Client: The target is a DUF4062 domain-containing protein from Pseudomonadota, possibly just one domain of it.

Target sequence: MDKRYQVFVSSTYADLKEERQHVIQALMEMDCIPAGMELFPAADEEQWEFIKKVIDDCDYYLLVIGGRYGSTTDDGISYTEKEFDYAVEQDLKVVALIHGAPDDIPFGKSEKDPELREKLLAFKDKVMTGRLVKFWKAASRVFNILCQPSFHKSMWPSSRPSKWMVS

Starting minibinder: QLSLNERFFELAKLQIERLYRISKDSGISKDIAKKFLLNYIKSFKNFLSEDSVKELEKRMDEFFKQ

Modelled complex:
Amino acid sequence: MDKRYQVFVSSTYADLKEERQHVIQALMEMDCIPAGMELFPAADEEQWEFIKKVIDDCDYYLLVIGGRYGSTTDDGISYTEKEFDYAVEQDLKVVALIHGAPDDIPFGKSEKDPELREKLLAFKDKVMTGRLVKFWKAASRVFNILCQPSFHKSMWPSSRPSKWMVS
Amino acid sequence: QLSLNERFFELAKLQIERLYRISKDSGISKDIAKKFLLNYIKSFKNFLSEDSVKELEKRMDEFFKQ
Repeated sequence: MDKRYQVFVSSTYADLKEERQHVIQALMEMDCIPAGMELFPAADEEQWEFIKKVIDDCDYYLLVIGGRYGSTTDDGISYTEKEFDYAVEQDLKVVALIHGAPDDIPFGKSEKDPELREKLLAFKDKVMTGRLVKFWKAASRVFNILCQPSFHKSMWPSSRPSKWMVS
Repeated sequence: QLSLNERFFELAKLQIERLYRISKDSGISKDIAKKFLLNYIKSFKNFLSEDSVKELEKRMDEFFKQ
């Protein structure tokens, strides 16, 4: 049996509960180990240090972006973005799933604060700069995206093995 | 050949042990570490039998009794 890849899953929680369940199922069906699903926003440095060590132990960082930026630290950065920045700094292979039709997102799953909406847009731009991303629209379809050949390890990456992971 | 639930249980066991080892290395308090591991088990509850969840919780408790 080949190596089981460990995948850190990063997303907002309350608005993406169904999507997170589909991600967990897809990863486990691919014989991958989901991590980060147990973590809630880091409340202090002790919790953040633990989260960093969990990220350090992972092979892949999987980001799912919906309609919300999420809770922020004192410096105004969301916990999701903080995890992303750290994962990139640690040179983890990044897989990003971004909602493909943000205008279709229910208002209750969107950011109501204009400042947080602008931060979400800036964060999306950062994620999409220098890497390929995949787009999703429905929770039931998140599984299909993860099973696509460009992510599924049973398919050899194309002659450009980093085209969807990390450039 | 393992069923999907059996595969999920085996993966959850591996991760609980791994998270415990990381918690020891990080210096995080035992109370916070147990909370994280309980949240991990909770995230798998939809994919596991009630008995499997209880077994994972028992294994977690045994780790923190050392």

Where is the site?

Consultant: It spans target helices bearing Ile24, Met28, Glu29, Phe50 and Asp57, a strand bearing Ile33, and the loop around Phe40. All structures and binding effects here are computed, not measured. Each mutant is compared with the parent, the best design so far.

Client: What about binder edits Phe8 to Asp, Arg18 to Asp and Leu19 to His?

Consultant: Phe8 packs against target Met28 and Glu29, Arg18 pairs with target Asp57, and Leu19 contacts target Glu38 and Val54. The predicted effect is strongly negative. No reliable pose emerges, perhaps because both aspartates would face acidic residues.

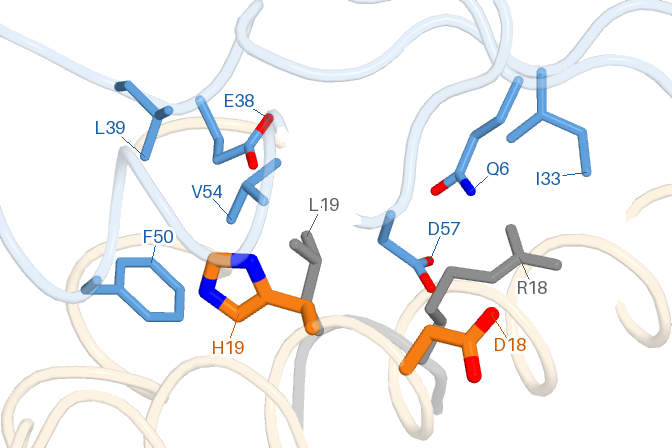
Arg18 to Asp and Leu19 to His, overlaid on the parent's pose near target Val54 and Asp57, with old side chains gray, new ones orange and target residues blue. These views use one predicted model apiece and draw its polar contacts as dashes; the description keeps to bonds found in a majority of the models.

Client: Leu19 to Met, Phe36 to Leu and Ser43 to Ala?

Consultant: Leu19 meets target Val54, Phe36 covers target Phe40 and Phe50, and Ser43 grazes target Gln21. The predicted effect is neutral. The pose shifts, with Met19 and Leu36 on target Phe50 and Ala43 on target Tyr13, apparently an even trade of nonpolar contacts.

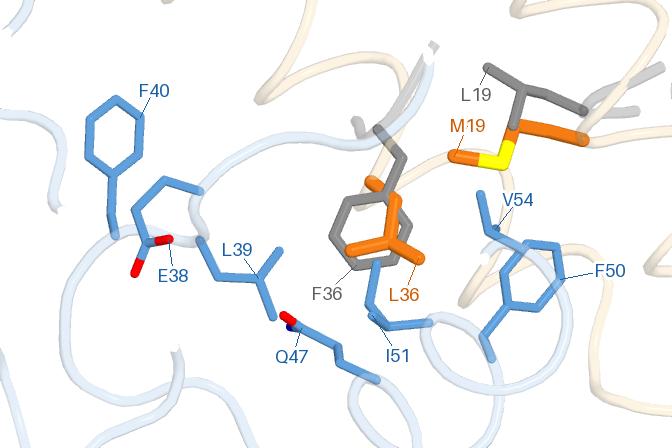
Phe36 to Leu and Leu19 to Met, near target Phe40, Phe50 and Val54.

Client: Arg18 to Gln with Asn39 to Lys?

Consultant: Arg18 engages target Gln6 and Asp57; Asn39 lies against target Glu38 and Phe40. This mutant is computed to be unfavorable. Gln18 hydrogen-bonds to Asp57 without a salt bridge, and Lys39 keeps the same neighbors. Either edit could be responsible.

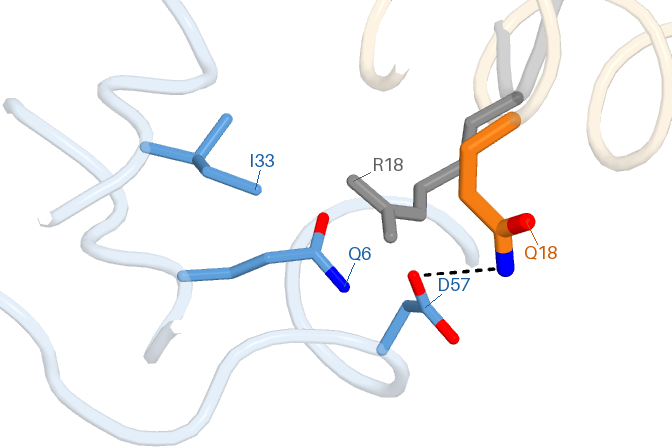
Arg18 to Gln, near target Gln6 and Asp57.

Client: Gln15 to Tyr and Ser26 to Tyr?

Consultant: Gln15 rests on target Ile33, and Ser26 on target Phe50 and Lys53. The pair is computed to be highly unfavorable. Tyr15 meets target Ala35, Tyr26 keeps only Lys53, and nearby packing is lost, suggesting the rings crowd the interface.

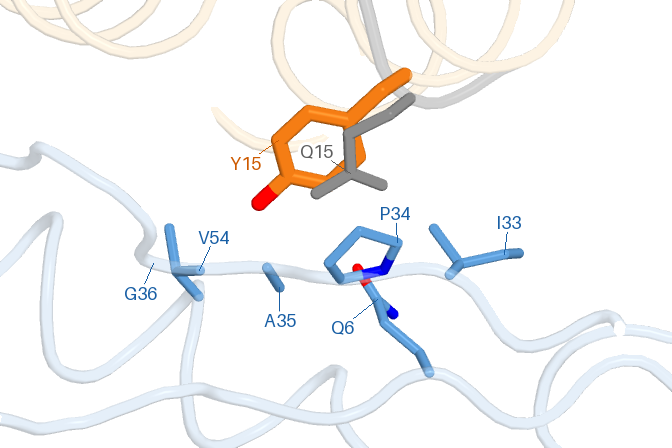
Gln15 to Tyr, near target Ile33 and Ala35.

Client: Arg18 to Tyr, Ile22 to Leu and Asn39 to Ala?

Consultant: Arg18 pairs with target Asp57, Ile22 sits against target Phe50, Lys53, Val54 and Asp57, and Asn39 meets target Glu38 and Phe40. The predictions show little change. Tyr18 hydrogen-bonds to Asp57, Leu22 keeps the nonpolar contacts, and Ala39 makes hardly any. The salt bridge seems replaceable.

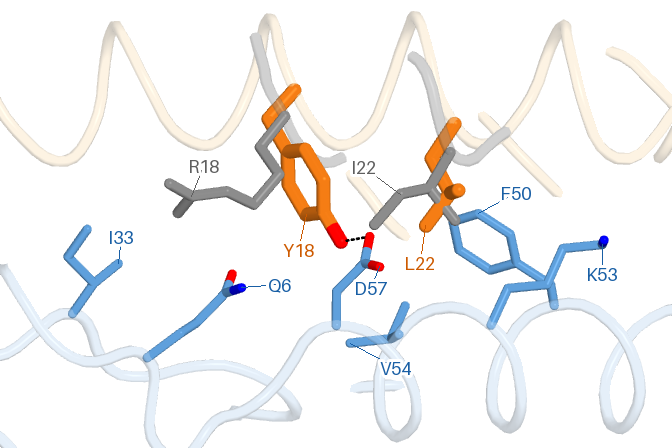
Ile22 to Leu and Arg18 to Tyr, near target Phe50, Val54 and Asp57.

Client: Asp25 to Ala and Phe47 to Met?

Consultant: Asp25 brushes target Lys53, while Phe47 lies on target Gln21, Ile24 and Gln25. Here the predicted effect is negative. Ala25 has no lasting contact and Met47 loses Gln21, though these small changes don't clearly explain the result.

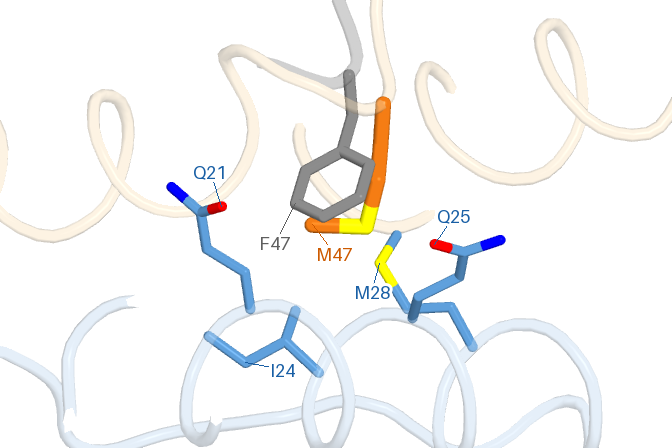
Phe47 to Met, near target Gln21, Ile24 and Gln25.

Client: Ile28 to Leu and Ile32 to Leu?

Consultant: Ile28, in a binder loop, contacts target Glu46 and Phe50; Ile32 only skims target Glu46 and Gln47. The mutant is computed to be favorable and becomes the parent. Leu28 keeps its partners, while Leu32 packs against target Phe40, Glu46 and Gln47. Branching farther from the backbone probably improves the fit.

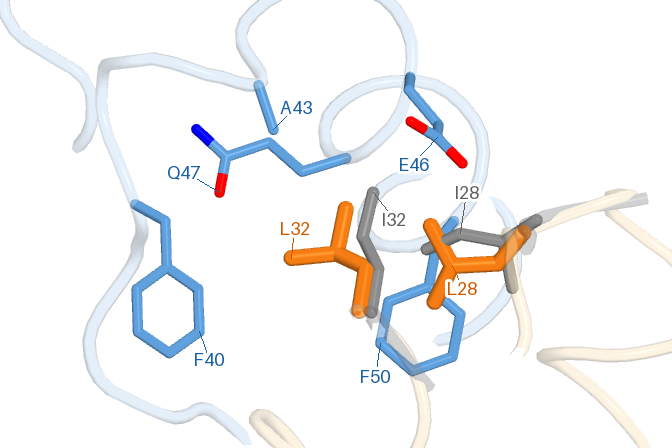
Ile28 to Leu and Ile32 to Leu, near target Phe40, Glu46, Gln47 and Phe50.

Client: Arg18 to Lys and Asn46 to Glu?

Consultant: Arg18 contacts target Gln6 and Asp57, and Asn46 is marginally on target Gln21. The predicted effect is negligible. Lys18 preserves the salt bridge and Glu46 stays peripheral, which likely explains it.

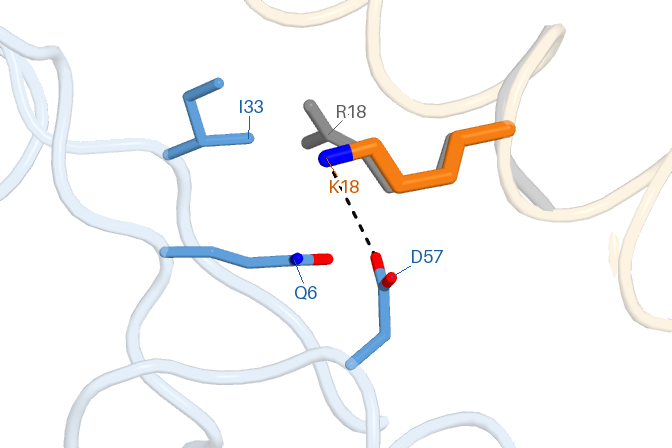
Arg18 to Lys, near target Gln6 and Asp57.

Client: Leu11 to Ile, Arg18 to Gln and Phe47 to His?

Consultant: Leu11 touches target Arg4 and Met28, Arg18 pairs with target Asp57, and Phe47 spans target Gln21, Ile24, Gln25 and Met28. Together they are computed to be neutral. Ile11 packs against target Met28 and Ile33, Gln18 hydrogen-bonds to Asp57, and His47 keeps its neighbors and hydrogen-bonds to Gln21. Gln18 is thus tolerated here, casting some suspicion on the earlier Lys39.

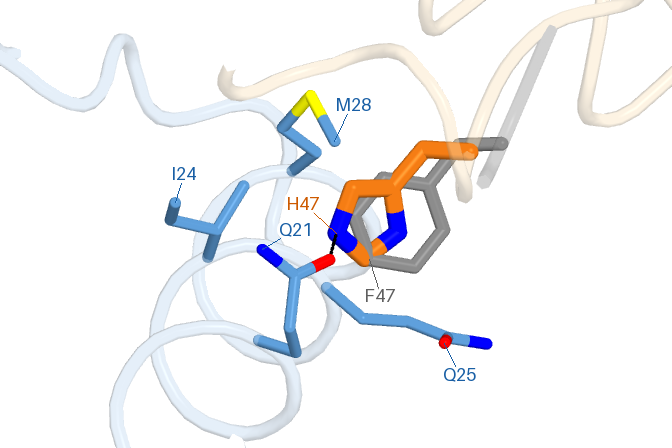
Phe47 to His, near target Gln21, Ile24, Gln25 and Met28.

Client: Phe8 to Ile, Leu11 to Asn and Gly27 to Asp?

Consultant: Phe8 and Leu11 share target Met28, also touching target Glu29 and Arg4 respectively; Gly27 grazes target Glu46. The predicted effect is negative. Ile8 and Asn11 retain only Met28, and Asp27 finds no stable partner. Reduced hydrophobic coverage is a plausible cause.

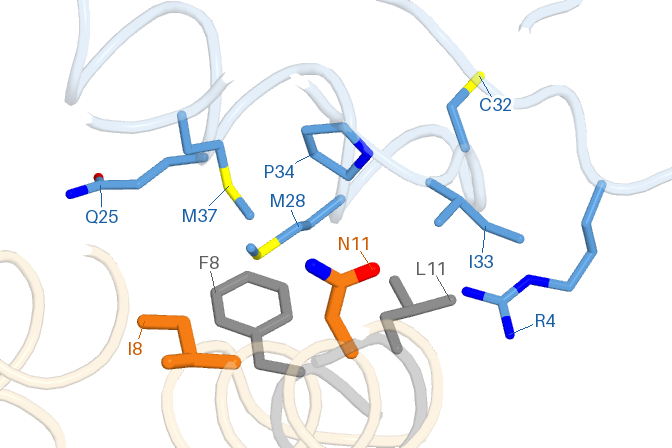
Leu11 to Asn and Phe8 to Ile, near target Arg4 and Met28.

Client: Leu4 to Arg, Leu14 to Ile and Phe47 to Leu?

Consultant: Leu4 hardly reaches target Glu29, Leu14 skims target Arg4, and Phe47 covers target Gln21, Ile24, Gln25 and Met28. The predicted effect is positive, making this the parent. Binder Arg4 and Arg7 now form salt bridges with Glu29, Ile14 meets target Ile33, and Leu47 keeps Ile24 and Gln25. Charge pairing may help, though no edit is isolated.

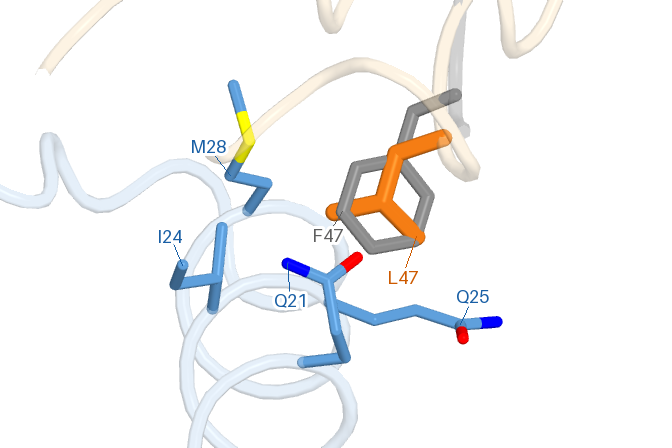
Phe47 to Leu, near target Ile24 and Gln25.

Client: Arg4 to Tyr, Phe8 to Ile and Leu28 to Ser?

Consultant: Binder Arg4 pairs with target Glu29, Phe8 covers target Gln25, Met28 and Glu29, and Leu28 meets target Glu46 and Phe50. This is computed to be very unfavorable. Tyr4 packs against Gln25 and Met28, Ile8 keeps only Met28, and Ser28 only Phe50. Losing both the salt bridge and packing probably hurts.

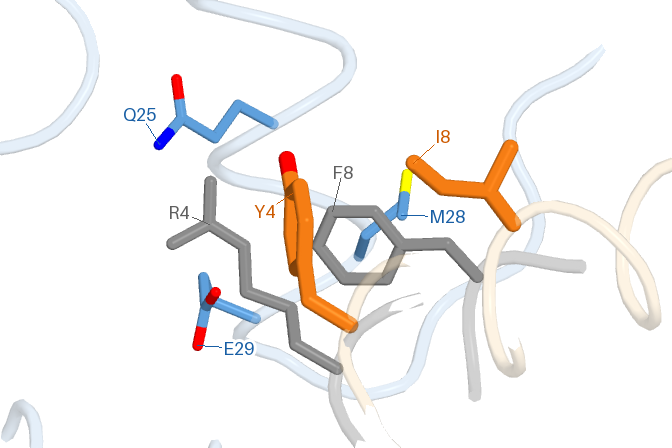
Arg4 to Tyr and Phe8 to Ile, near target Gln25, Met28 and Glu29.

Client: Gln15 to Gly, Ile16 to Val and Phe36 to Ala?

Consultant: Gln15 contacts target Ile33 and the backbone of Ala35, Ile16 has no regular partner, and Phe36 lies against target Phe40, Phe50 and Ile51. The combination is computed to be favorable and is the new parent. Gly15 grazes Ile33, Val16 stays clear, and Ala36 keeps Phe40. Binder Arg18 loses its salt bridge, but binder Leu19 and Asn39 reach target Leu39. Smaller side chains may let that loop settle against the binder.

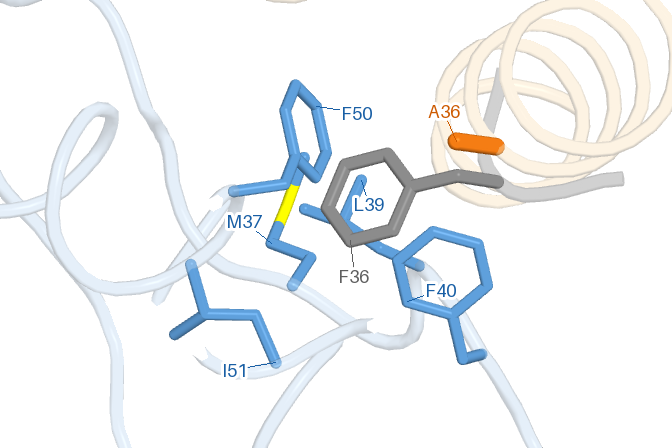
Phe36 to Ala, near target Leu39, Phe40 and Phe50.

Client: Arg4 to Lys, Gly15 to Trp and Asn39 to Val?

Consultant: Binder Arg4 pairs with target Glu29, Gly15 skims target Ile33, and Asn39 hydrogen-bonds to target Leu39's backbone. The predicted effect is sharply negative. Lys4 keeps the salt bridge, Trp15 presses on target Gln6, Ala35 and Val54, and Val39 meets target Tyr13 and Glu38, losing the hydrogen bond. As with Tyr15, bulk may disrupt neighboring contacts.

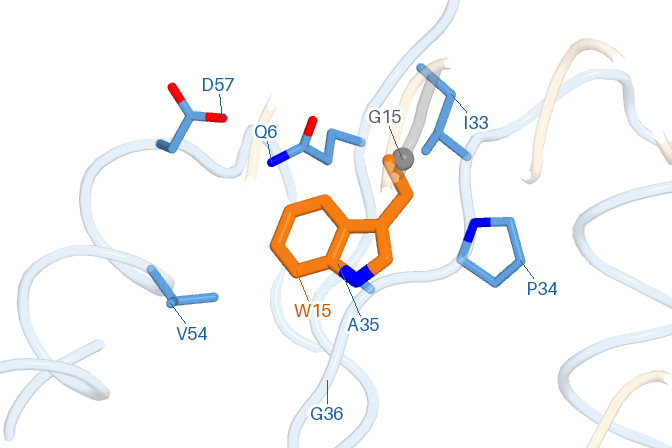
Gly15 to Trp, near target Gln6, Ala35 and Val54.

Client: Ile14 to Phe, Ile22 to Val and Ala36 to Thr?

Consultant: These rest on target Ile33, the Phe50 helix and Phe40, respectively. The mutant is computed to be about neutral. Phe14 adds target Arg4, Val22 keeps its partners, and Thr36 switches to target Met37 and Phe50. Binder Arg18 regains its salt bridge while Asn39 loses its hydrogen bond, perhaps canceling out.

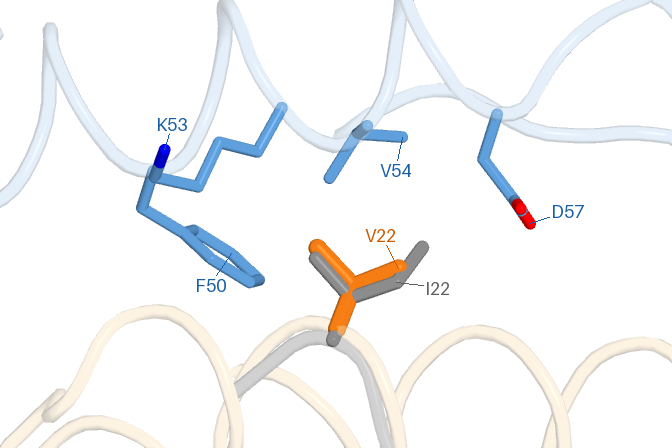
Ile22 to Val, near target Phe50, Lys53, Val54 and Asp57.

Client: Leu11 to Met, Arg18 to Asn and Phe44 to Leu?

Consultant: Leu11 contacts target Arg4, Met28 and Asp31, Arg18 only brushes target Asp57 and its neighbors, and Phe44 covers target Ile24, Met28 and Met37. The predicted effect is strongly negative. The binder adopts another pose, with Met11 and Leu44 on target Phe40 and Asn18 on target Glu38. Altering the packing around Met28 may remove an anchor.

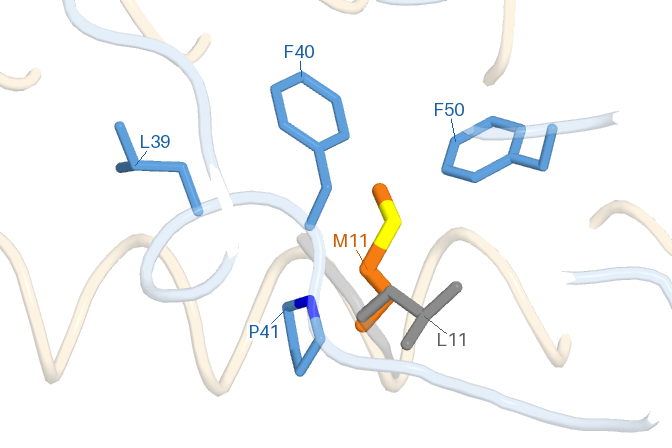
Leu11 to Met, with the parent overlaid on the new pose near target Phe40, Pro41 and Phe50.

Client: Which design comes out best?

Consultant: The current parent, which carries Arg4, Ile14, Gly15, Val16, Leu28, Leu32, Ala36 and Leu47. It is computed to be far more favorable than the start, with a confidently predicted interface.

Final sequence: QLSRNERFFELAKIGVERLYRISKDSGLSKDLAKKALLNYIKSFKNLLSEDSVKELEKRMDEFFKQ

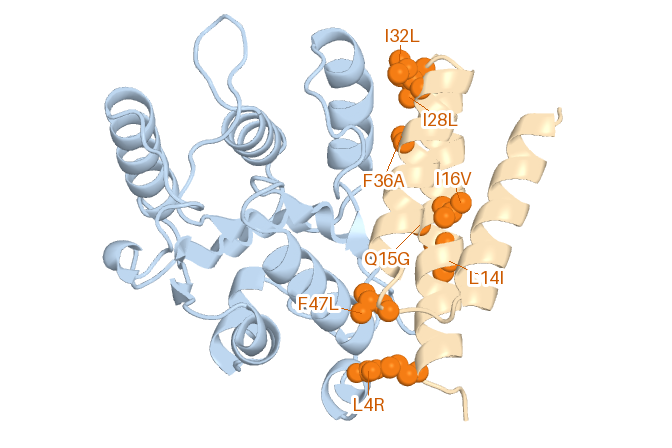
The final complex, with the target pale blue, the binder pale orange and side chains differing from the start as orange spheres.

Client: What does this target want from a binder?

Consultant: The predictions favor hydrophobic coverage of target Ile24 and Met28 by binder Phe8, Leu11, Phe44 and Leu47, and of target Phe40 and Phe50 by aliphatic residues at binder positions 19, 22, 28 and 32. They also favor positive charge facing target Glu29, small residues at binder positions 15 and 36, and binder Asn39 and Tyr40 hydrogen-bonding to the target backbone. The salt bridge to target Asp57 appears optional.

Because the edits come in groups, individual credit is uncertain. Still, the predictions argue against large rings at binder position 15, replacing binder Phe8, thinning the packing around target Met28, and placing acidic residues opposite target Glu29 or Asp57.